# Tuning an antibody Fv against ABC-three component system middle component 7

The target is ABC-three component system middle component 7, a protein from Streptococcaceae. The binder is an antibody Fv with heavy (HC) and light (LC) chains.

Target sequence: MKLPSKLISYNESIFPKALSIIELINNGTNKVIEVYIKSNMESTDFIDALCFLFAINKIQLNEDGVLKNVN

Starting design: VH: EVQLQQSGAELVKPGASVKLSCTASGFSITDYNIHWVKQRPEQGLEWIGRISLKIRSIKYDPKFQGKATITADTSSNSAYLQLSSLTSEDTAVYYCSRMQYYDEDDYWGQGTLVTVSA VL: DIQMTQSPSSLSASLGGKVTITCKASQDIFNDLAWYQHKPGKGPRLLIHYASTLQPGIPSRFSGSGSGRDYSFSISNLEPEDIATYYCLQYYSASTFGGGTKLEIK

Computed backbone of the complex, before any changes:
């Protein structure tokens, strides 16, 4: 697969990062620390994606540190 | 077995460009980030950038913005580092790496020497 | 940009001794810090991740500590194979190597 020819168009979109987190949750990795480790994201990217998913009500976090895909 | 095989040494003239390759075996570059690191004998290690195909993200150290271009080709399971407008400051060994600062071990290529000489 | 200030730039120590190397980040990096060993002619070797967690197969004479912006790395019971250059690396936001510490054994 060819990458985009413009660096700006292969940008730092939140959507691929958020989708990566959702895939991990759907595949059974739901402890927040384990999701972080397996995401292979720098911490700032992970936090941004996680906050985005919370803001659109796509995930919830319970008191045991477990993430759930909702909606 | 996980391996990263880098292209051979390059002798290039100032002002030219060079494209270095890093071919992965034992894993898919769609699953792991590939990092590029510059090593000059007296200057130590410098992180250039990394490509993440999983999250569709390429990051560079600001010092290498405009100098370095990182690309990948999933069909050959390879990552590339292109260096433009070469100067003597670009003479270095360049490593590709599957850096995993967590539970897994790092894997590093053997390094590619680029020599910029008039 | 997160800058990493590593000290000292070089040091010399005796076999069996102990050395300590420090890295200071320009901002809090929340323990997203690794320590690497680099020997000439070889690729860098990861020793420690998350500030203090030893990689599998790395001898316990290597250790790391710290938090916030201030991190330390120590080697006890120095052996001849420890002659190398050591680097910290932050991976909180992008990545940044420290300037390195060249270790010699006298």
């Amino acid at each position: 697969m060819k990458l985009p020819s413009k660096l700006i168009s292969y940008n730092e979109s939140i959507f691929p990062k958020a989708l990566s987190i959702i895939e991990l949750i759907n595949n059974g990795t739901n402890k927040v620390i384990e999701v972080y480790i397996k995401s292979n994201m720098e911490s700032t990217d992970f936090i941004d994606a996680l906050c985005f998913l919370f803001a659109i009500n796509k995930i919830q976090l319970n008191e045991d540190g477990v993430l759930k895909n909702v909606n | 077995e996980v391996q990263l095989q880098q292209s051979g040494a390059e002798l290039v003239k100032p002002g030219a460009s060079v494209k270095l390759s890093c071919t992965a075996s034992g894993f898919s570059i769609t699953d792991y980030n590939i990092h590029w690191v510059k090593q000059r004998p007296e200057q130590g290690l410098e992180w250039i950038g990394r490509i993440s195909l999983k999250i569709r993200s390429i990051k560079y150290d600001p010092k290498f913005q405009g100098k370095a271009t990182i690309t990948a080709d999933t069909s050959s399971n390879s990552a590339y580092l292109q260096l433009s407008s070469l100067t003597s400051e670009d003479t270095a060994v360049y490593y590709c790496s599957r850096m995993q600062y967590y539970d897994e071990d790092d894997y590093w290529g053997q390094g590619t020497l680029v020599t910029v000489s008039a | 940009d997160i800058q990493m200030t590593q000290s000292p730039s070089s040091l010399s120590a005796s076999l069996g001794g102990k050395v300590t190397i420090t890295c200071k980040a320009s901002q809090d990096i929340f323990n997203d810090l690794a320590w690497y060993q680099h020997k000439p002619g070889k690729g860098p070797r990861l020793l420690i991740h998350y500030a203090s967690t030893l990689q599998p197969g790395i001898p316990s004479r290597f250790s790391g500590s710290g938090s916030g912006r201030d991190y330390s790395f120590s080697i006890s019971n120095l052996e001849p194979e420890d002659i190398a250059t050591y680097y910290c690396l932050q991976y909180y936001s992008a990545s940044t190597f420290g300037g390195g510490t060249k270790l010699e054994i006298k």

Numbering runs sequentially along each chain. Residues labelled HC or LC belong to the binder, and all others to the target.

The site combines helical residues (Pro16, Lys17, Ser20, Tyr36 to Ser39, and Ser43 to Asp45) with loop residues (Asn11, Glu12, and Asn40 to Glu42). All structures and binding effects here are computed, not measured. Each mutant is made from and compared with the best design so far, called the working design. Initially that is the starting Fv, which the model cannot place reliably on the target.

## 1. HC I51L + S57I

HC I51L + S57I underperforms in silico. Both mutations lie in CDR-H2: one rearranges the branching of a hydrophobic side chain, and the other replaces a small hydroxyl with a bulky nonpolar group. Neither design docks convincingly, so contacts cannot explain the difference. The starting Fv remains the working design.

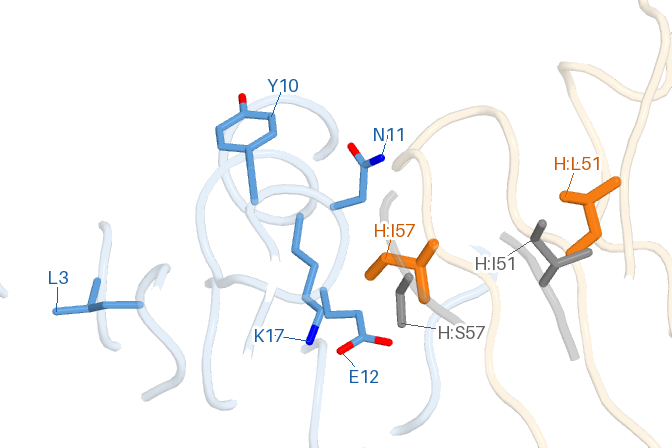
HC I51L + S57I near target Tyr10, Asn11, Glu12 and Lys17, with old side chains in gray, new ones in orange and target residues in blue. Each close-up shows one of several predicted models, with close polar atoms joined by dashes; only those that persist from model to model count as bonds in the text.

## 2. HC S57H + Q100L

The calculation disfavors HC S57H + Q100L. The pair puts an imidazole ring in CDR-H2 and removes a polar amide from CDR-H3. The binding mode stays uncertain, leaving no interactions to interpret, and neither mutation is kept.

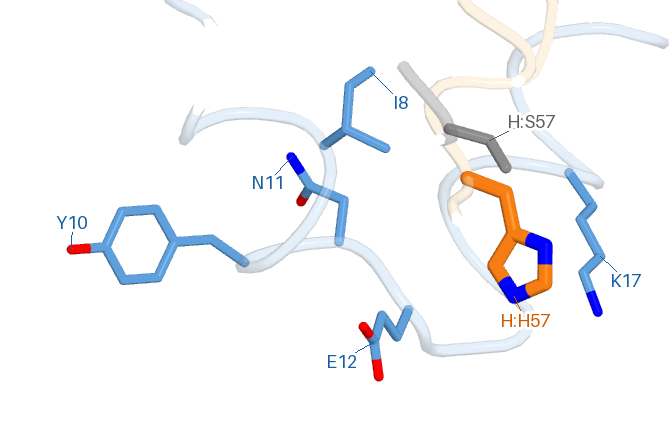
HC S57H beside target Tyr10, Asn11, Glu12 and Lys17.

## 3. HC R50H + I58A

By the model, HC R50H + I58A is less likely to bind. CDR-H2 gives up a long, positively charged side chain and some hydrophobic bulk. With no dependable placement before or after, the cause is unknown, and the working design is unchanged.

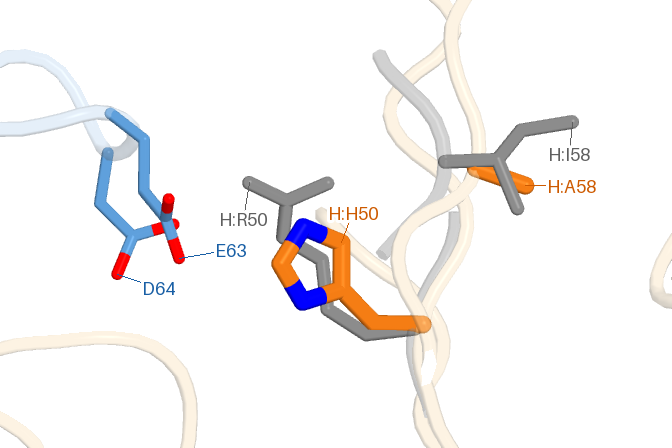
HC R50H + I58A with target Glu63 and Asp64, the old binder superimposed on the new pose.

## 4. HC Y102K + LC D32E

HC Y102K + LC D32E outperforms the starting Fv in silico, and a defined complex emerges. In CDR-H3, HC Lys102 rests against Ile37 and hydrogen-bonds to its backbone and to Asn40. In CDR-L1, LC Glu32 hydrogen-bonds to Tyr36 and Ser43.

Lysine plausibly suits this spot by pairing a nonpolar stem with a hydrogen-bond donor, while glutamate reaches one methylene farther than aspartate. Their separate contributions are unresolved, and both enter the working design.

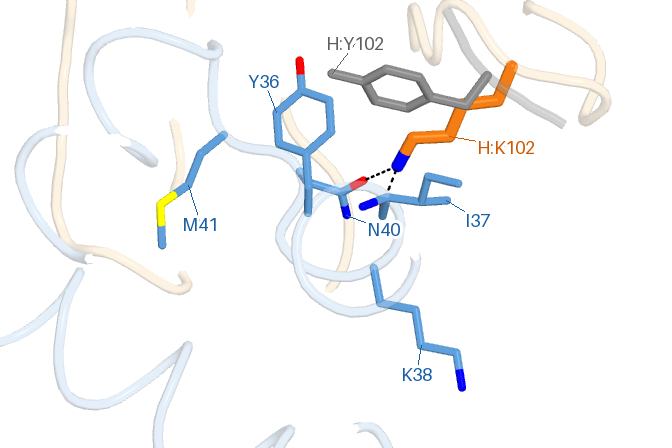
HC Y102K among target Tyr36, Ile37, Lys38 and Asn40.

## 5. HC S57T + LC E32D

HC S57T + LC E32D is predicted to bind more weakly. In the working design, HC Ser57 hydrogen-bonds to Glu12, and LC Glu32 to Tyr36 and Ser43. The mutant has no reliable docking position. Although both mutations preserve the functional group, the shorter acid may fall short of its partners, or threonine's methyl may get in the way. Both are discarded.

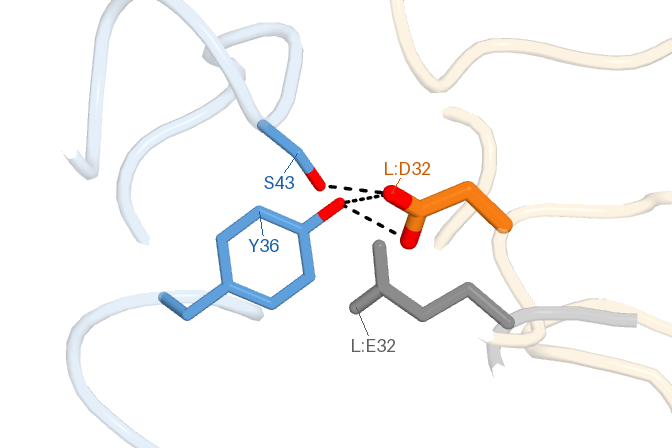
LC E32D facing target Tyr36 and Ser43.

## 6. HC R56P + LC Y92P

HC R56P + LC Y92P is predicted to destabilize the complex severely, and the pose becomes uncertain. HC Arg56 only grazes Asn11 and Pro16, but LC Tyr92, in CDR-L3, lies against Ser43 and Thr44 and shares a backbone-to-backbone hydrogen bond with Ser43. Proline lacks a backbone NH and restricts loop shape, so it could disrupt either loop. The working design stands.

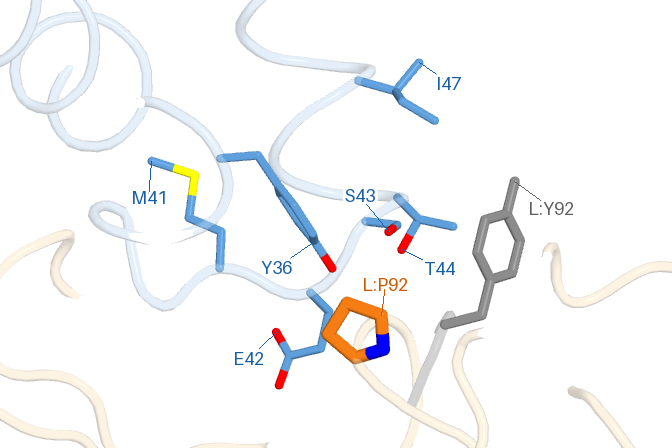
LC Y92P near target Glu42, Ser43 and Thr44, with the mutant overlaid on the earlier pose.

## 7. HC I55A + K102F

The calculation disfavors HC I55A + K102F. HC Ile55 contacts Lys17 and Met41, whereas alanine reaches only Met41. HC Phe102 settles against Tyr36 and Ile37 but cannot make lysine's hydrogen bonds to Ile37 and Asn40.

Elsewhere, HC Lys59 loses its salt bridge with Glu42. HC Asn33 gains contact with Asn40, and HC Lys54 meets Ser39 and bonds to Ser20 through its own backbone. These gains apparently fail to cover the losses, and the pair is dropped.

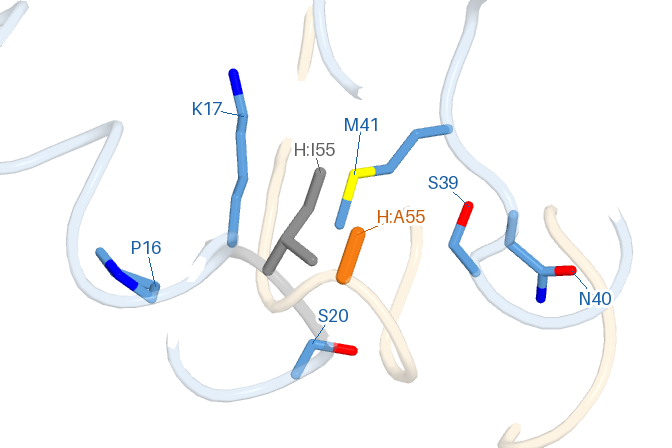
HC I55A near target Lys17, Ser20, Ser39 and Met41.

## 8. HC I58N + LC E32Y

HC I58N + LC E32Y underperforms in silico and no longer docks with confidence. HC Ile58 hydrogen-bonds to Glu12 through its backbone, which asparagine could in principle also do. At LC position 32, a large neutral ring replaces the carboxylate that engages Tyr36 and Ser43. That makes E32Y a plausible cause, though the pairing leaves this open. Neither mutation is retained.

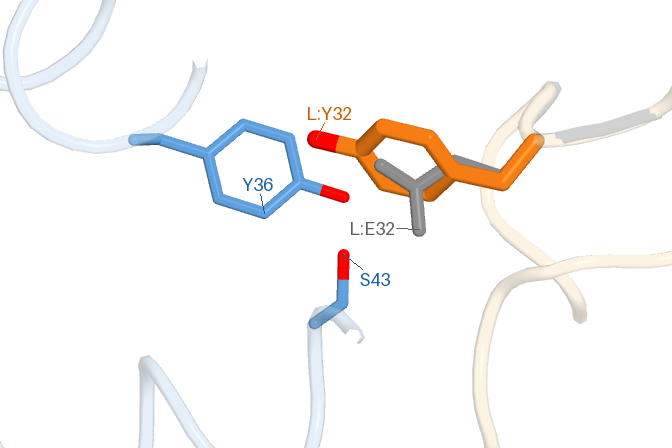
LC E32Y by target Tyr36 and Ser43, with the mutant overlaid on the earlier pose.

## 9. HC I55N + LC Y92R

HC I55N + LC Y92R is predicted to bind more tightly. HC Asn55 gives up isoleucine's contact with Lys17, stays against Met41, and adds hydrogen bonds to Ser20 and the Ser39 backbone. LC Arg92 keeps contact with Thr44 and hydrogen-bonds to Ser43, though no longer backbone to backbone. The backbones of HC Lys54 and HC Ile58 also gain bonds to Ser20 and Asn11, respectively.

This serine-rich surface seems to reward side chains that combine packing with hydrogen bonding. The pair joins the working design.

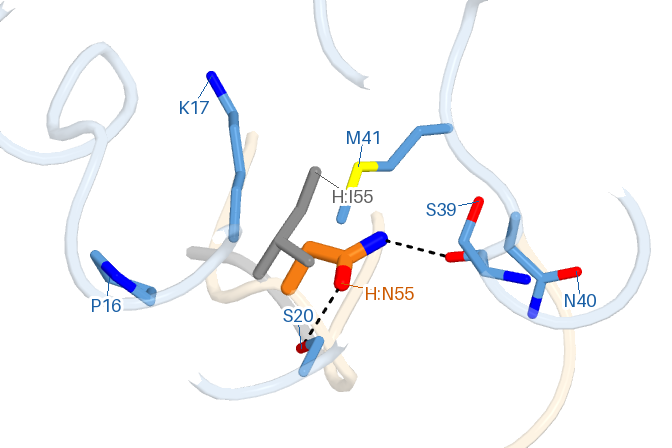
HC I55N among target Lys17, Ser20, Ser39 and Met41.

## 10. HC K54Q

HC K54Q is predicted to stabilize the complex. Like lysine, HC Gln54 bonds to Ser20 through its own backbone and also to the backbone of Lys38. It additionally fits against Ser39 and hydrogen-bonds to Asn40. The gain belongs to this one mutation, probably because an amide can both donate and accept hydrogen bonds. Removing a positive charge near Lys38 may also help. It is carried forward.

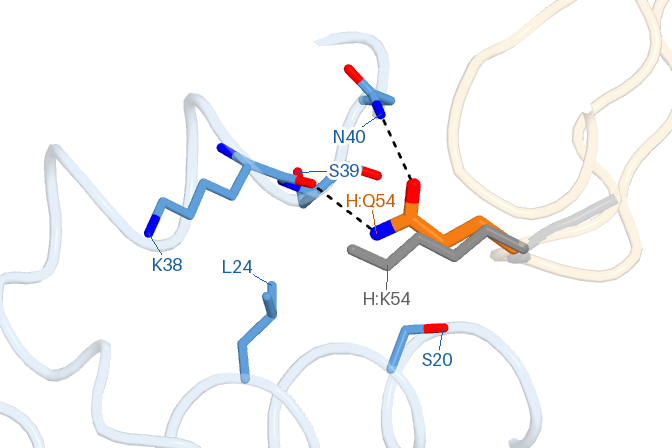
HC K54Q beside target Ser20, Lys38, Ser39 and Asn40.

## 11. HC N55I + LC R92Y

By the model, HC N55I + LC R92Y is less likely to bind. This reverses mutant 9 with HC Gln54 now present. HC Ile55 regains Lys17 but forfeits the bonds to Ser20 and Ser39, while LC Tyr92 recovers its backbone bond and packing with Ser43. HC Gln54 also loses its hold on the Lys38 backbone and Ser39, suggesting that neighboring CDR-H2 residues support each other. HC Asn55 and LC Arg92 stay.

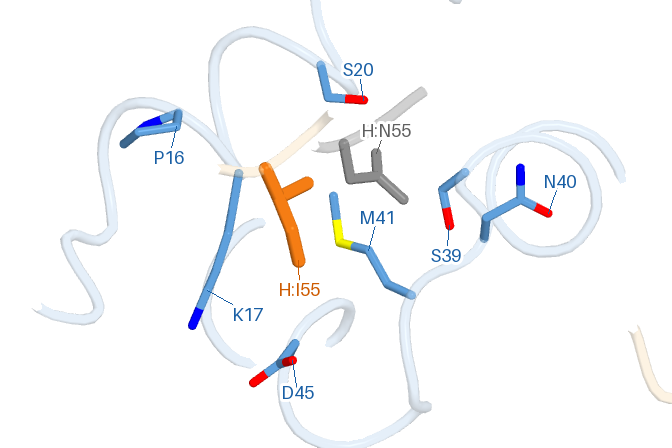
HC N55I near target Lys17, Ser20, Ser39 and Met41.

## 12. HC R50K

HC R50K is predicted to bind more weakly despite keeping its charge. HC Arg50 forms salt bridges with Glu42 and Asp45, whereas lysine retains only Glu42. A new salt bridge from HC Arg56 to Glu23 and a bond from the LC Ala94 backbone to Glu42 do not compensate. Arginine's broad guanidinium group appears better suited to spanning both acids, and it remains.

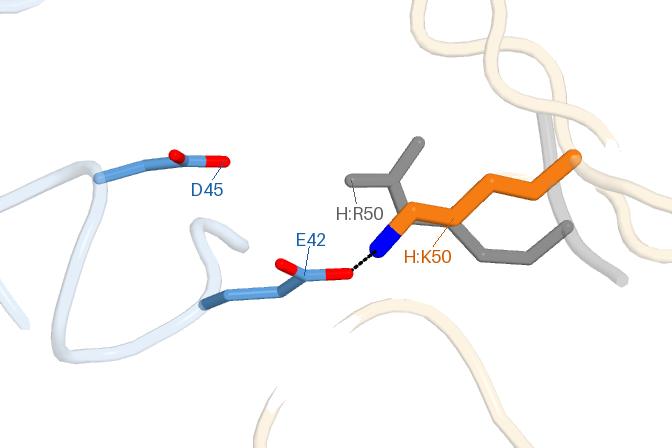
HC R50K facing target Glu42 and Asp45.

## 13. HC R56Q + LC A94I

The calculation favors HC R56Q + LC A94I. HC Gln56 lies against Pro16, as arginine does in the working design. In CDR-L3, LC Ala94 merely brushes Glu42, and isoleucine makes no persistent contact with the target. The contacts therefore do not explain the gain, which could reflect altered charge or loop shape. Both mutations are carried forward.

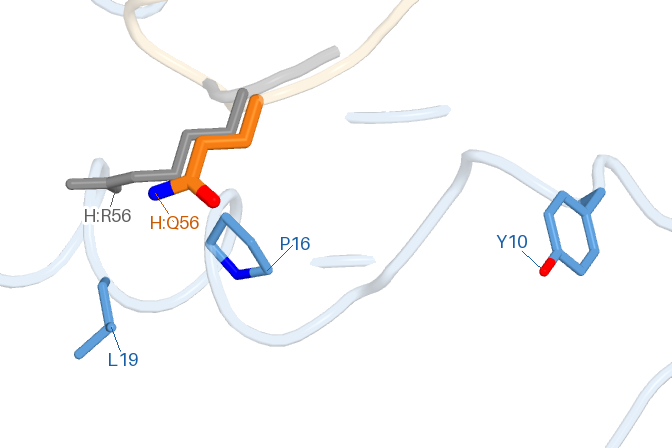
HC R56Q near target Tyr10, Pro16 and Leu19.

## 14. HC D31N + S57D

HC D31N + S57D performs about the same in silico. In CDR-H1, HC Asn31 preserves the bond to Asn40, which uses the binder's backbone. HC Asp57 trades serine's hydrogen bond with Glu12 for packing and a salt bridge with Lys17, but also brings its negative charge close to Asp45. Attraction and repulsion may roughly cancel. The working design is unchanged.

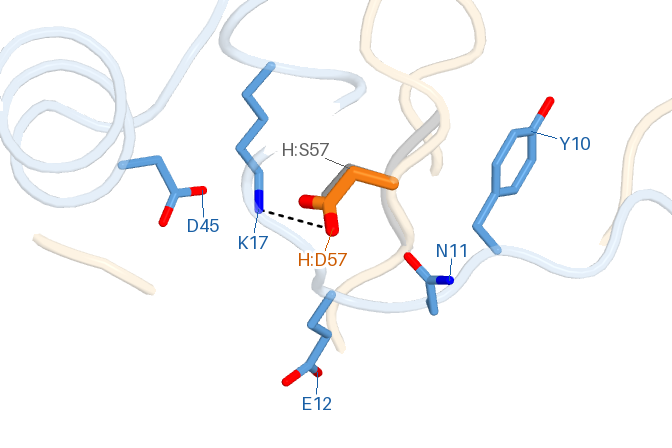
HC S57D among target Glu12, Lys17 and Asp45, the old binder superimposed on the new pose.

## 15. HC S57N + K102V

HC S57N + K102V is predicted to bind far more weakly. HC Asn57 loses the bond to Glu12 and only skims Asn11 and Lys17. HC Val102, short and nonpolar, hardly reaches Ile37 and makes none of lysine's hydrogen bonds. The pose shifts, separating HC Arg50 from Asp45 and breaking a bond between HC Gln54 and the Ser39 backbone. Weakening separate anchors together may explain the large drop. The mutant is set aside.

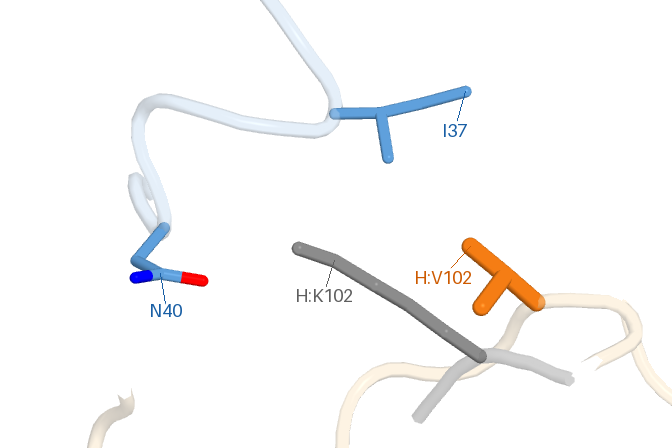
HC K102V beside target Ile37 and Asn40.

## 16. HC S57R + Q100L

The calculation strongly disfavors HC S57R + Q100L, and no trustworthy pose remains. HC Gln100 has only marginal contact with Asn40, while HC Ser57 bonds to Glu12. Arginine might seem a good partner for that acid, but it is much larger than serine and could crowd or repel Lys17. Leucine might instead disturb CDR-H3. Neither is adopted.

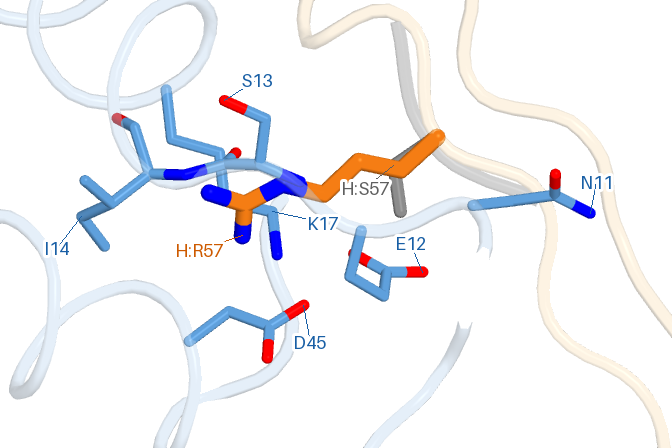
HC S57R near target Glu12, Lys17 and Asp45, with the mutant overlaid on the earlier pose.

## 17. LC E32G

LC E32G underperforms by a wide margin in silico, and the model can no longer place the Fv reliably. In the working design, LC Glu32 hydrogen-bonds to Ser43. Glycine removes the side chain and may also loosen CDR-L1. This isolated change shows that the position matters, consistent with the declines in the paired mutants carrying aspartate or tyrosine there. Glutamate stays.

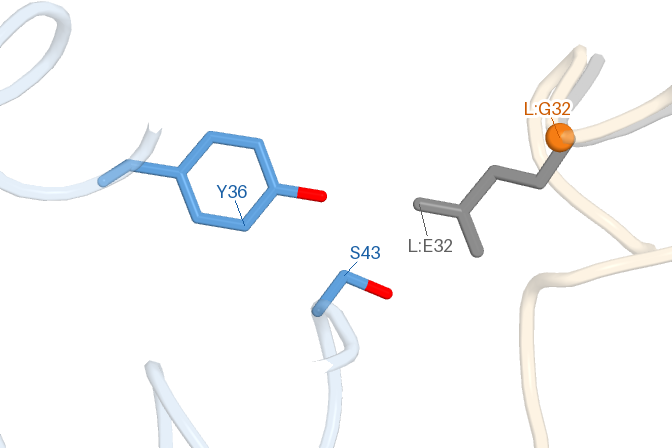
LC E32G by target Tyr36 and Ser43, with the mutant overlaid on the earlier pose.

## The resulting design

The best design overall is mutant 13, which carries HC K54Q + I55N + R56Q + Y102K and LC D32E + Y92R + A94I. It far outperforms the starting Fv in silico and has a confidently modelled interface.

Final design: VH: EVQLQQSGAELVKPGASVKLSCTASGFSITDYNIHWVKQRPEQGLEWIGRISLQNQSIKYDPKFQGKATITADTSSNSAYLQLSSLTSEDTAVYYCSRMQYKDEDDYWGQGTLVTVSA VL: DIQMTQSPSSLSASLGGKVTITCKASQDIFNELAWYQHKPGKGPRLLIHYASTLQPGIPSRFSGSGSGRDYSFSISNLEPEDIATYYCLQYRSISTFGGGTKLEIK

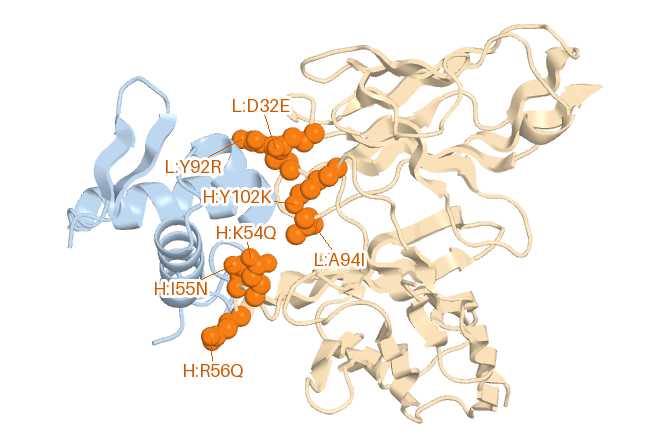
The whole final complex, with the target in pale blue, the binder in pale orange and side chains that differ from the start as orange spheres.

## What this target wants from a binder

The predictions favor a largely polar interface centered on Ile37 to Asp45. Opposite Glu42 and Asp45, they favor positive charge, supplied by HC Arg50 and HC Lys59, with arginine preferred to lysine at HC position 50. Around Ser20 and Lys38 to Met41, they favor the amides HC Gln54 and HC Asn55, which bond to both side chains and exposed backbone. HC Asp31 and HC Asn33 add backbone-mediated bonds at Asn40.

At Ile37 and Asn40, a long donor such as HC Lys102 appears preferable to a nonpolar residue. Ser43 is held by LC Glu32 and LC Arg92, the latter also resting on Thr44. At the edge, HC Gln56 covers Pro16 and the small HC Ser57 bonds to Glu12. The evidence is most direct for HC Arg50, HC Gln54 and LC Glu32, each tested by a single mutation.

The predictions argue against shortening or removing LC Glu32, replacing hydrogen-bonding side chains with hydrophobic ones, and placing proline in the contact loops. They also discourage bulk at HC position 57, where only the mutant carrying aspartate holds level. Apart from the glycine mutant, these warnings rest on paired mutations, so they are less certain for any one residue.